# Reshaping a minibinder against a Streptomyces primase/polymerase domain protein

The target is a Streptomyces protein containing a bifunctional DNA primase/polymerase N-terminal domain. The sequence used here may cover only one domain of it.

Target sequence: MIKQTAYSRAVSDWLAEAHPNPAQAKAEWGDPSRGHVALIPTGRTFDTVRVAAEIVHATVDAEDESSVAAFLSALVDGPVIHDAYRSASAYYLLVPLGSCAHHLDDAAQLLAPGTTWLGVPEPTRTARPGAYWVLPPRQRDDLCIPGYVDQLIRAGRRKLAEPPAAVPGVEEGVQECREPQEGGTH

The starting design, a helical minibinder of 69 residues: MTREEIERLFRAILRVLGDAGESYEQEYREALRRGGDASETAERILREFRRFRRAIRRFFREDFFGRRR

This is the structural model for those sequences.
């Protein structure tokens, strides 16, 4: 049984308000066979932007939960879900309705309002396995700042397009940046 | 946070900001040049950036709800 504070209950109630049947969302959160994840439609009280994990990880230059949480907290200052699939993991940013009108990039997509249902973890789920809150909502109507999402995508894209650093343990290539390649000697 | 973690976060924010973060980068570089604690400078800048974003979010929410006074 998950202990609920008045604060935790207010967040749960707010998230459930997006569901056409809020009692069902709460029942799903209480169901261990569902991993304490409720399906909640997007486009009713919040929109959702899916950002590929590789974009976020490239921008931050790290993949550990602490570094990612600190970065997203600083950048979007709002609720973020991580769904940690092996090769297709993504971060889901809860944003104000209509604030991210178009994302045409494969790396980030606005979930189709009214037709896409998001797996929303129970508000106290902040760790693996499955979907969990990287940044749980702090109060009712707590939403991300959407204006930085485009800049995040561009920064991650640019970082991924850079040549990779030299393999660890091959220090010559890393440290000297062997641009002339050995046209000469050494 | 360690110095390395602060620097990583600071660089990540600068990547997102691009040209808009030029003054932050210059301030950090000057702290390095003076031999001071550049990680403290980065951390202070990050706190100011977070405060600025919270102000922007509040303005955005007020505008979104059509608050007329």
């Amino acid at each position: 049984m998950i202990k609920q504070t008045a604060y935790s209950r207010a967040v749960s109630d707010w998230l459930a308000e997006a569901h056409p049947n809020p009692a069902q969302a709460k029942a799903e959160w209480g169901d261990p066979s569902r991993g304490h994840v409720a399906l909640i439609p997007t486009g009713r009280t919040f929109d959702t932007v899916r950002v590929a994990a590789e974009i976020v990880h490239a921008t931050v230059d790290a993949e550990d939960e602490s570094s990612v949480a600190a970065f997203l907290s600083a950048l979007v200052d709002g609720p973020v879900i991580h769904d940690a699939y092996r090769s297709a993991s993504a971060y889901y940013l809860l944003v104000p309705l209509g604030s991210c009108a178009h994302h045409l990039d494969d790396a980030a997509q606005l979930l189709a309002p009214g037709t896409t249902w998001l797996g929303v973890p129970e508000p106290t789920r902040t760790a693996r396995p499955g979907a969990y809150w990287v940044l749980p909502p702090r109060q009712r109507d707590d939403l991300c700042i959407p204006g930085y999402v485009d800049q995040l995508i561009r920064a991650g894209r640019r970082k991924l397009a850079e040549p990779p650093a030299a393999v660890p343990g091959v220090e010559e290539g890393v440290q000297e940046c062997r641009e002339p390649q050995e046209g000469g000697t050494h | 946070m360690t110095r390395e973690e602060i620097e990583r976060l600071f660089r990540a924010i600068l990547r997102v900001l691009g040209d808009a973060g030029e003054s932050y980068e210059q301030e950090y570089r000057e702290a390095l040049r003076r031999g001071g604690d550049a990680s403290e400078t980065a951390e202070r800048i990050l706190r100011e950036f977070r405060r600025f974003r919270r102000a922007i979010r509040r303005f955005f929410r007020e505008d979104f709800f059509g608050r007329r006074r």

The site combines helices and loops. Target Thr59, Val60, Phe71, Ala74, Leu75, Tyr148 and Gln151 lie in helices facing the binder's helix 1 and part of its helix 3. The rest of helix 3 runs along target loops that include Asp77, Asp141, Asp142 and Ile145.

Every structure and binding effect described here is computed rather than measured. Each candidate is built from the template, meaning the best design so far, and compared with it.

## 1. V16L

V16L is predicted to bind far worse. In helix 1 of the binder, Val16 rests against target Phe71, Leu75 and Gln151. With leucine, the complex cannot be modelled reliably. Both side chains are hydrophobic, so the likely difficulty is fitting a longer one into this space.

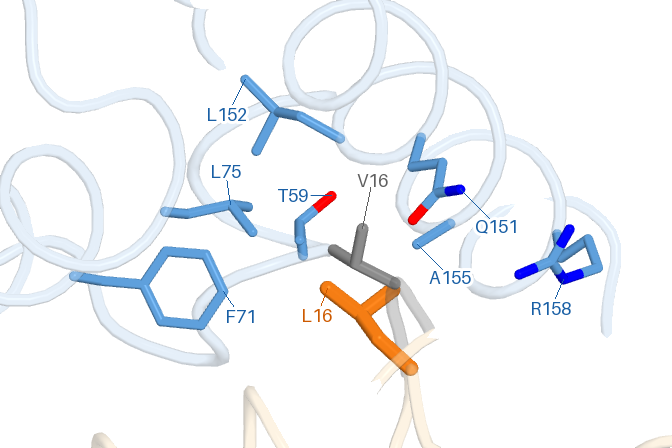
V16L beside target Phe71, Leu75 and Gln151, with the old side chain in gray, the new one in orange and target residues in blue. The close-ups each come from a single predicted structure, whose polar contacts are dashed; only those that persist from model to model count as bonds in the text.

## 2. D63A

The D63A substitution is predicted to be beneficial. Position 63, in binder helix 3, makes no lasting contact with the target before or after. Elsewhere, binder Val16 gains target Ala155, binder Leu9 trades target Ala70 for Ala74, and binder Arg50 leaves Ala74. Alanine favors helices more than aspartate does, so the benefit may be indirect. This candidate becomes the template.

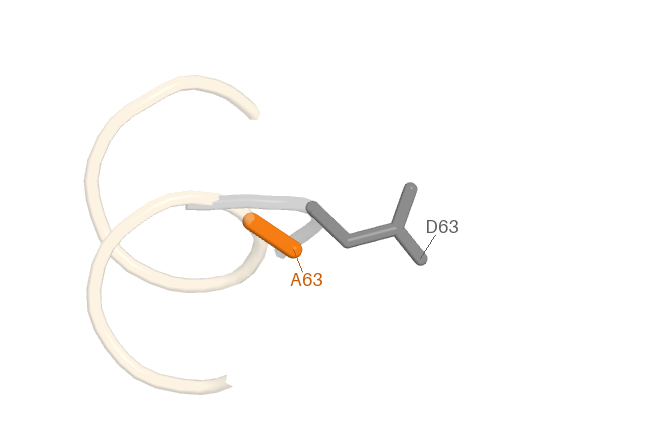
D63A, with no target residue near enough to show.

## 3. E22R

With E22R, the binder is predicted to bind worse. Neither side chain engages the target from this position in helix 2. Binder Val16 loses target Ala155 and binder Phe60 loses target Pro96, but the contacts do not reveal why a charge reversal here should matter. Glu22 stays.

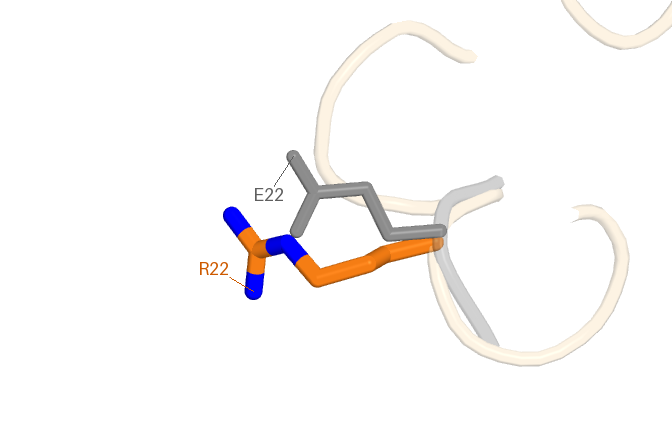
E22R, with no target residue within drawing range.

## 4. F64S

F64S is predicted to be deleterious. Phe64, late in binder helix 3, lies against target Pro96, and serine gives up that contact. Binder Val16 also loses target Ala155, and binder Phe65 loses target Asp141. Aromatic rings stack well on proline, which a small polar side chain probably cannot make up for.

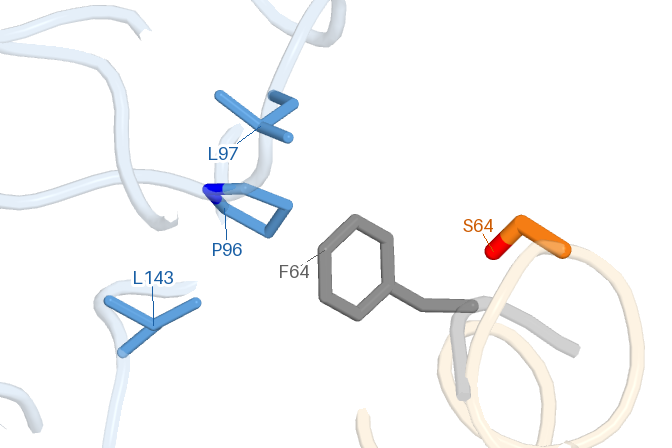
F64S near target Pro96, Leu97 and Leu143.

## 5. F65R

The next candidate, F65R, is predicted to bind worse. Binder Phe65 leans on target Asp141. Arginine could in principle pair with that acid, yet it forms no stable contact, and binder Arg61 loses its hydrogen bond to the Asp141 backbone. Nonpolar bulk may matter more here than complementary charge.

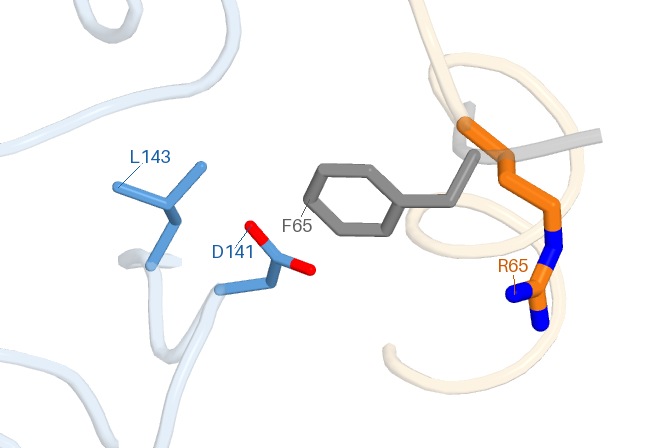
F65R beside target Asp141 and Leu143.

## 6. R8L/A12Y/F65N

Together, R8L/A12Y/F65N are predicted to be strongly deleterious. In the template, binder Arg8 only grazes the target around Val60 and Ser67, Ala12 sits against target Val60 and Phe71, and Phe65 meets target Asp141. The candidate has no dependable binding arrangement. Tyrosine might crowd the space around position 12, but this candidate cannot separate the three effects.

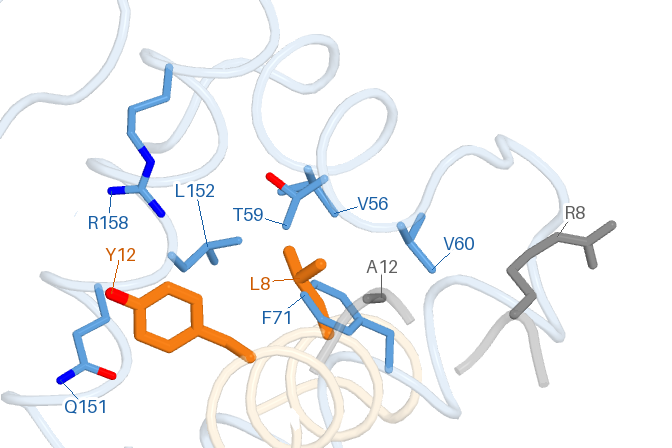
A12Y and R8L laid onto the template's pose, near target Thr59, Val60 and Phe71.

## 7. F49L

F49L is predicted to bind much worse. Phe49, in binder helix 3, contacts target Leu75 and Tyr148, and with leucine the binder's placement becomes uncertain. Leucine keeps the hydrophobic character but lacks the broad, flat ring, which suggests that shape matters here.

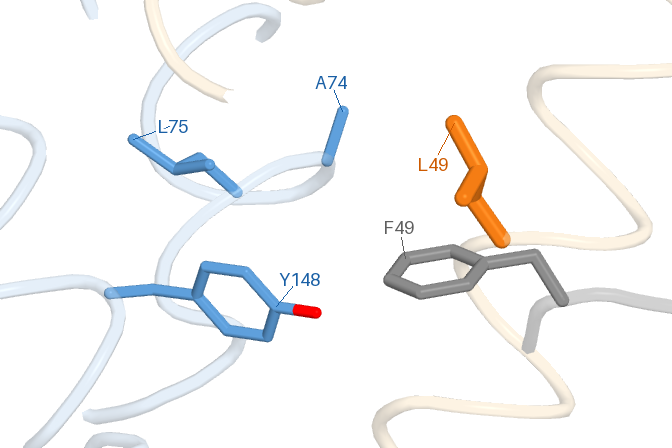
F49L facing target Ala74, Leu75 and Tyr148.

## 8. F65K

For F65K, the predicted effect is deleterious. Lysine drops the contact with target Asp141, as arginine did, and the binder shifts. Binder Asp19 gains a salt bridge to target Arg158, while binder Leu9 and Ile13 leave target Ala74, and Ile13 also leaves Leu75. The new charge pair apparently does not compensate for the lost packing.

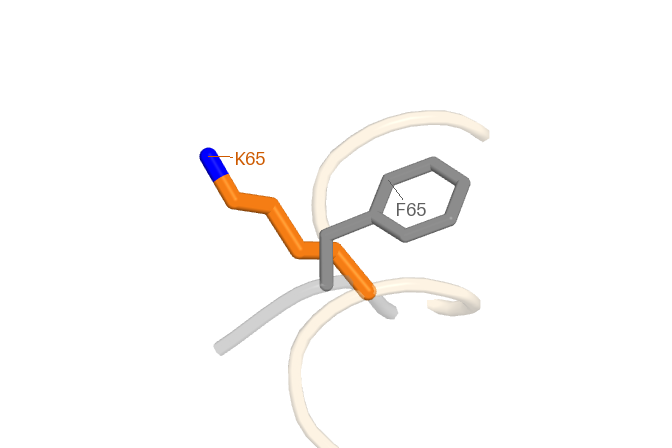
F65K, with the old binder laid onto the new pose and no target residue close enough to draw.

## 9. L17Y

L17Y is predicted to be severely deleterious. Leu17, in binder helix 1, only brushes target Tyr148 and Gln151, yet tyrosine leaves the complex without a reliable model. So light a contact explains little, though the ring may crowd the target or the binder's own helices.

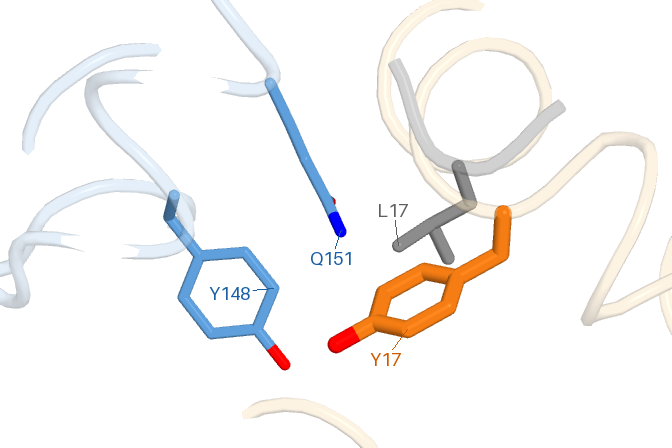
L17Y laid onto the template's pose, beside target Tyr148 and Gln151.

## 10. R15Q

The R15Q candidate is predicted to bind worse. Arg15, in binder helix 1, lies along target Thr59 and hydrogen-bonds to its backbone, while its own backbone bonds to target Arg158. Glutamine removes a like-charge approach to target Lys159 but keeps none of these contacts. The binder shifts, and its Ile13 leaves target Ala74 and Leu75. Arginine's reach seems worth the nearby positive charge.

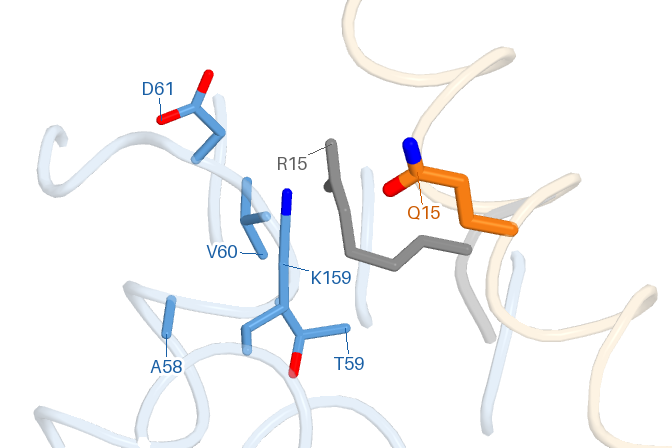
R15Q near target Thr59, Val60 and Lys159.

## 11. A12R/F49Y/F60M

A12R/F49Y/F60M is predicted to bind far worse. Binder Arg12 gains a salt bridge to target Asp61 and a hydrogen bond to the Val60 backbone, but binder Arg15 loses its hold on target Thr59 and Arg158. Binder Tyr49 bonds to the backbone of target Ala74 in place of phenylalanine's contacts with Leu75 and Tyr148. Binder Met60 keeps target Pro96 and Pro146. No single substitution can be blamed, but the new polar bonds seem a poor exchange for what is lost.

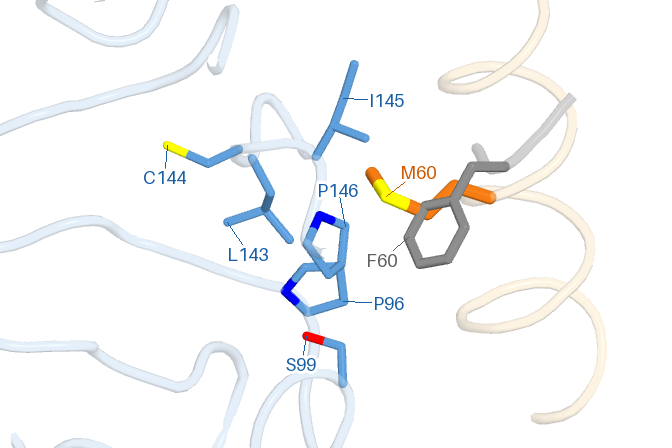
F60M among target Pro96, Ile145 and Pro146.

## 12. V16Y

A much worse binder is predicted for V16Y. Binder Val16 is surrounded by target Phe71, Leu75, Gln151 and Ala155, and tyrosine yields no trustworthy complex. Together with V16L, this points to a size limit.

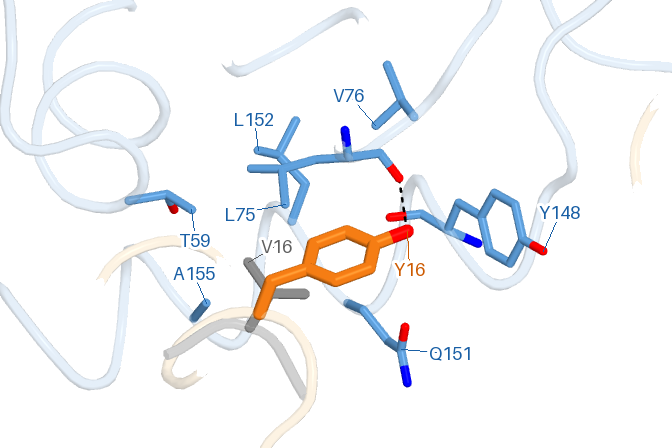
V16Y near target Leu75, Gln151 and Ala155.

## 13. L9R

L9R is predicted to be highly deleterious. Leu9, in binder helix 1, covers target Phe71 and Ala74. With arginine, no clear binding mode emerges, plausibly because this nonpolar patch offers nothing to balance a charge.

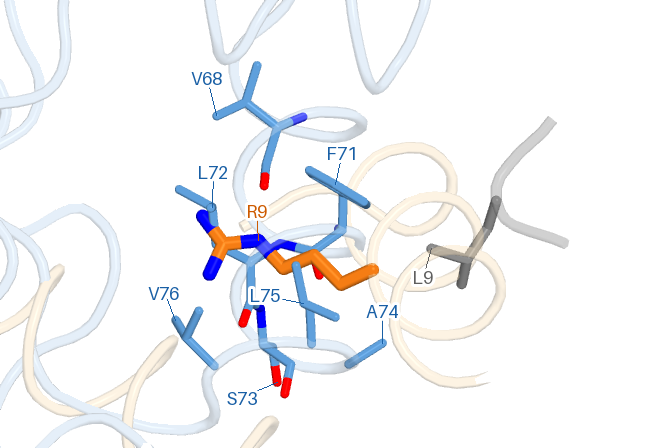
L9R laid onto the template's pose, next to target Phe71, Ala74 and Leu75.

## 14. L9A/Q26R/A42I

The combination L9A/Q26R/A42I is predicted to bind worse. Binder Ala9 keeps target Phe71 and touches Ala70 instead of Ala74. Binder positions 26 and 42, in helices 2 and 3, stay clear of the target. Farther along, binder Arg61 and Phe65 both lose target Asp141. Reduced hydrophobic cover at position 9 may contribute, but it is not tested alone.

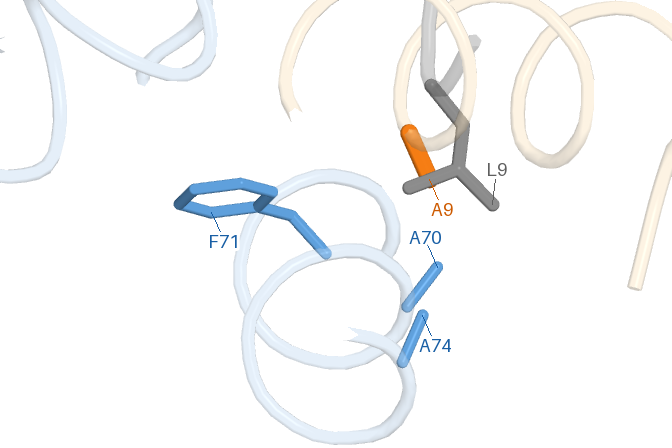
L9A facing target Ala70, Phe71 and Ala74.

## 15. I13F/V16L/R68I

I13F/V16L/R68I is predicted to bind much worse. Binder Ile13 normally contacts target Phe71, Ala74 and Leu75, next to Val16, while Arg68 in the binder's tail touches target Leu97. The candidate cannot be placed with confidence. V16L alone had a similar predicted effect on the starting design, so little can be concluded about the other two substitutions.

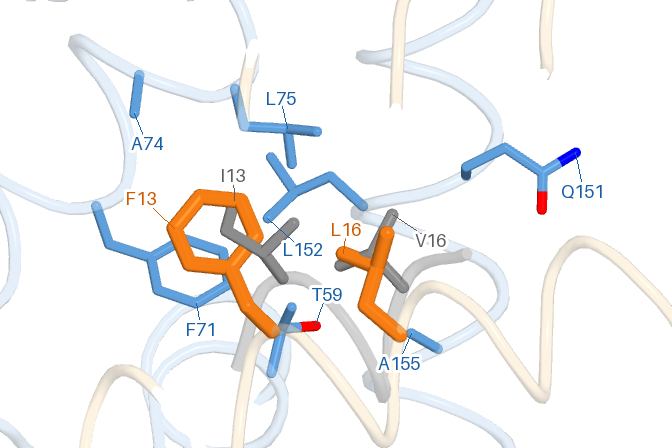
V16L and I13F near target Phe71, Ala74, Leu75 and Gln151.

## 16. V16A/R57K/F64Y

V16A/R57K/F64Y is predicted to bind better. Binder Ala16 keeps target Phe71 and Leu75 while releasing Gln151 and Ala155, and neighboring Leu17 settles against target Tyr148. Binder Lys57 preserves arginine's salt bridge to target Asp142 and its hydrogen bonds to the Asp77 and Leu143 backbones, and adds side-chain packing with Asp77. Binder Tyr64 still meets target Pro96, though Phe60 no longer does.

Each substitution retains useful chemistry, being small, positive or aromatic, but none can be credited alone. All three enter the template.

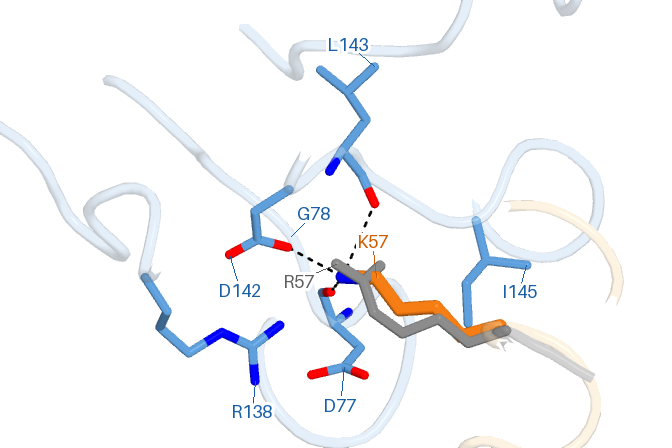
R57K among target Asp77, Arg138, Asp142, Leu143 and Ile145.

## 17. F65L

F65L is predicted to be neutral. In the new template, binder Phe65 touches target Asp141 and Leu143, and leucine keeps only Asp141. Given the arginine and lysine results, this position seems to need a hydrophobic side chain, though not necessarily a ring. The template retains Phe65.

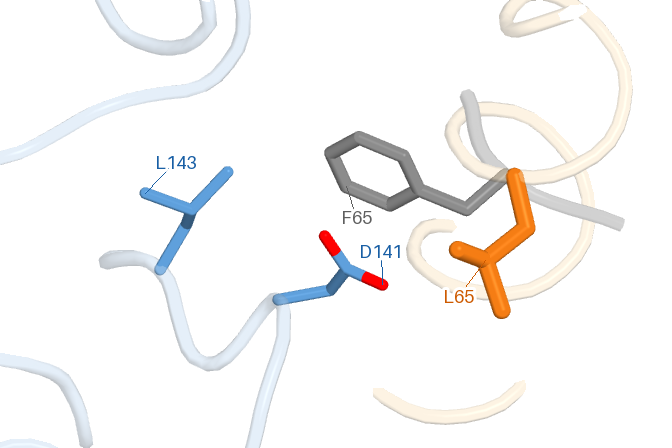
F65L next to target Asp141 and Leu143.

## 18. A12Y

On its own, A12Y is predicted to be strongly deleterious. Binder Ala12 fits against target Val60 and Phe71, and tyrosine again prevents a reliable model of the complex. There is probably too little room for a ring, which could by itself account for the outcome of candidate 6.

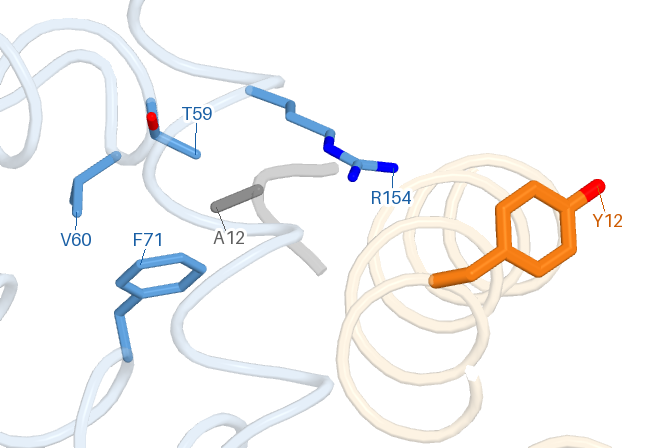
A12Y laid onto the template's pose, near target Thr59, Val60 and Phe71.

## The final design and what the target favors

The best design is candidate 16, which carries V16A/R57K/D63A/F64Y. It is predicted to bind better than the starting design, with a confidently modelled interface.

Final sequence: MTREEIERLFRAILRALGDAGESYEQEYREALRRGGDASETAERILREFRRFRRAIKRFFREAYFGRRR

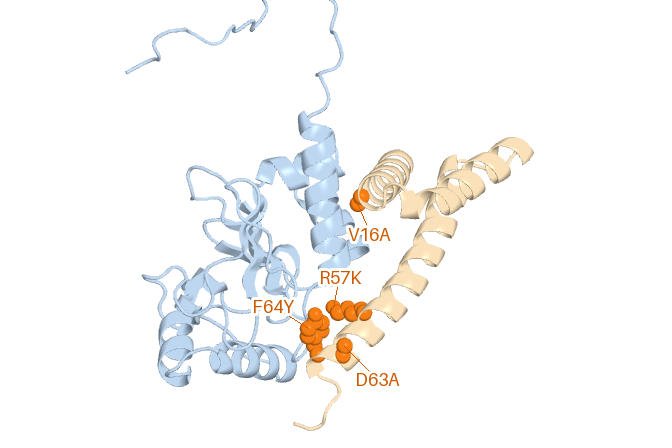
The final complex, with the target in pale blue, the binder in pale orange and the side chains that differ from the start as orange spheres.

The predictions favor a close hydrophobic fit between binder helix 1 and target Phe71 and Leu75. Binder Leu9 and Ile13 supply bulk, positions 12 and 16 stay small, and Leu17 meets target Tyr148. Binder Arg15 anchors this helix to the backbone of target Thr59.

On binder helix 3, they favor phenylalanine at 49 against target Leu75 and Tyr148, an aromatic ring at 64 against target Pro96, and a hydrophobic residue at 65. Binder Arg53 and a positive residue at 57 pair with target Asp77 and Asp142, although Arg53 is never varied. Away from the interface, alanine is preferred to aspartate at binder position 63.

The changes to avoid in the binder are larger side chains at 12, 16 and 17, positive charge at 9, 22 or 65, and loss of Arg15 or Phe49. In these models, new salt bridges do not make up for disturbed hydrophobic packing.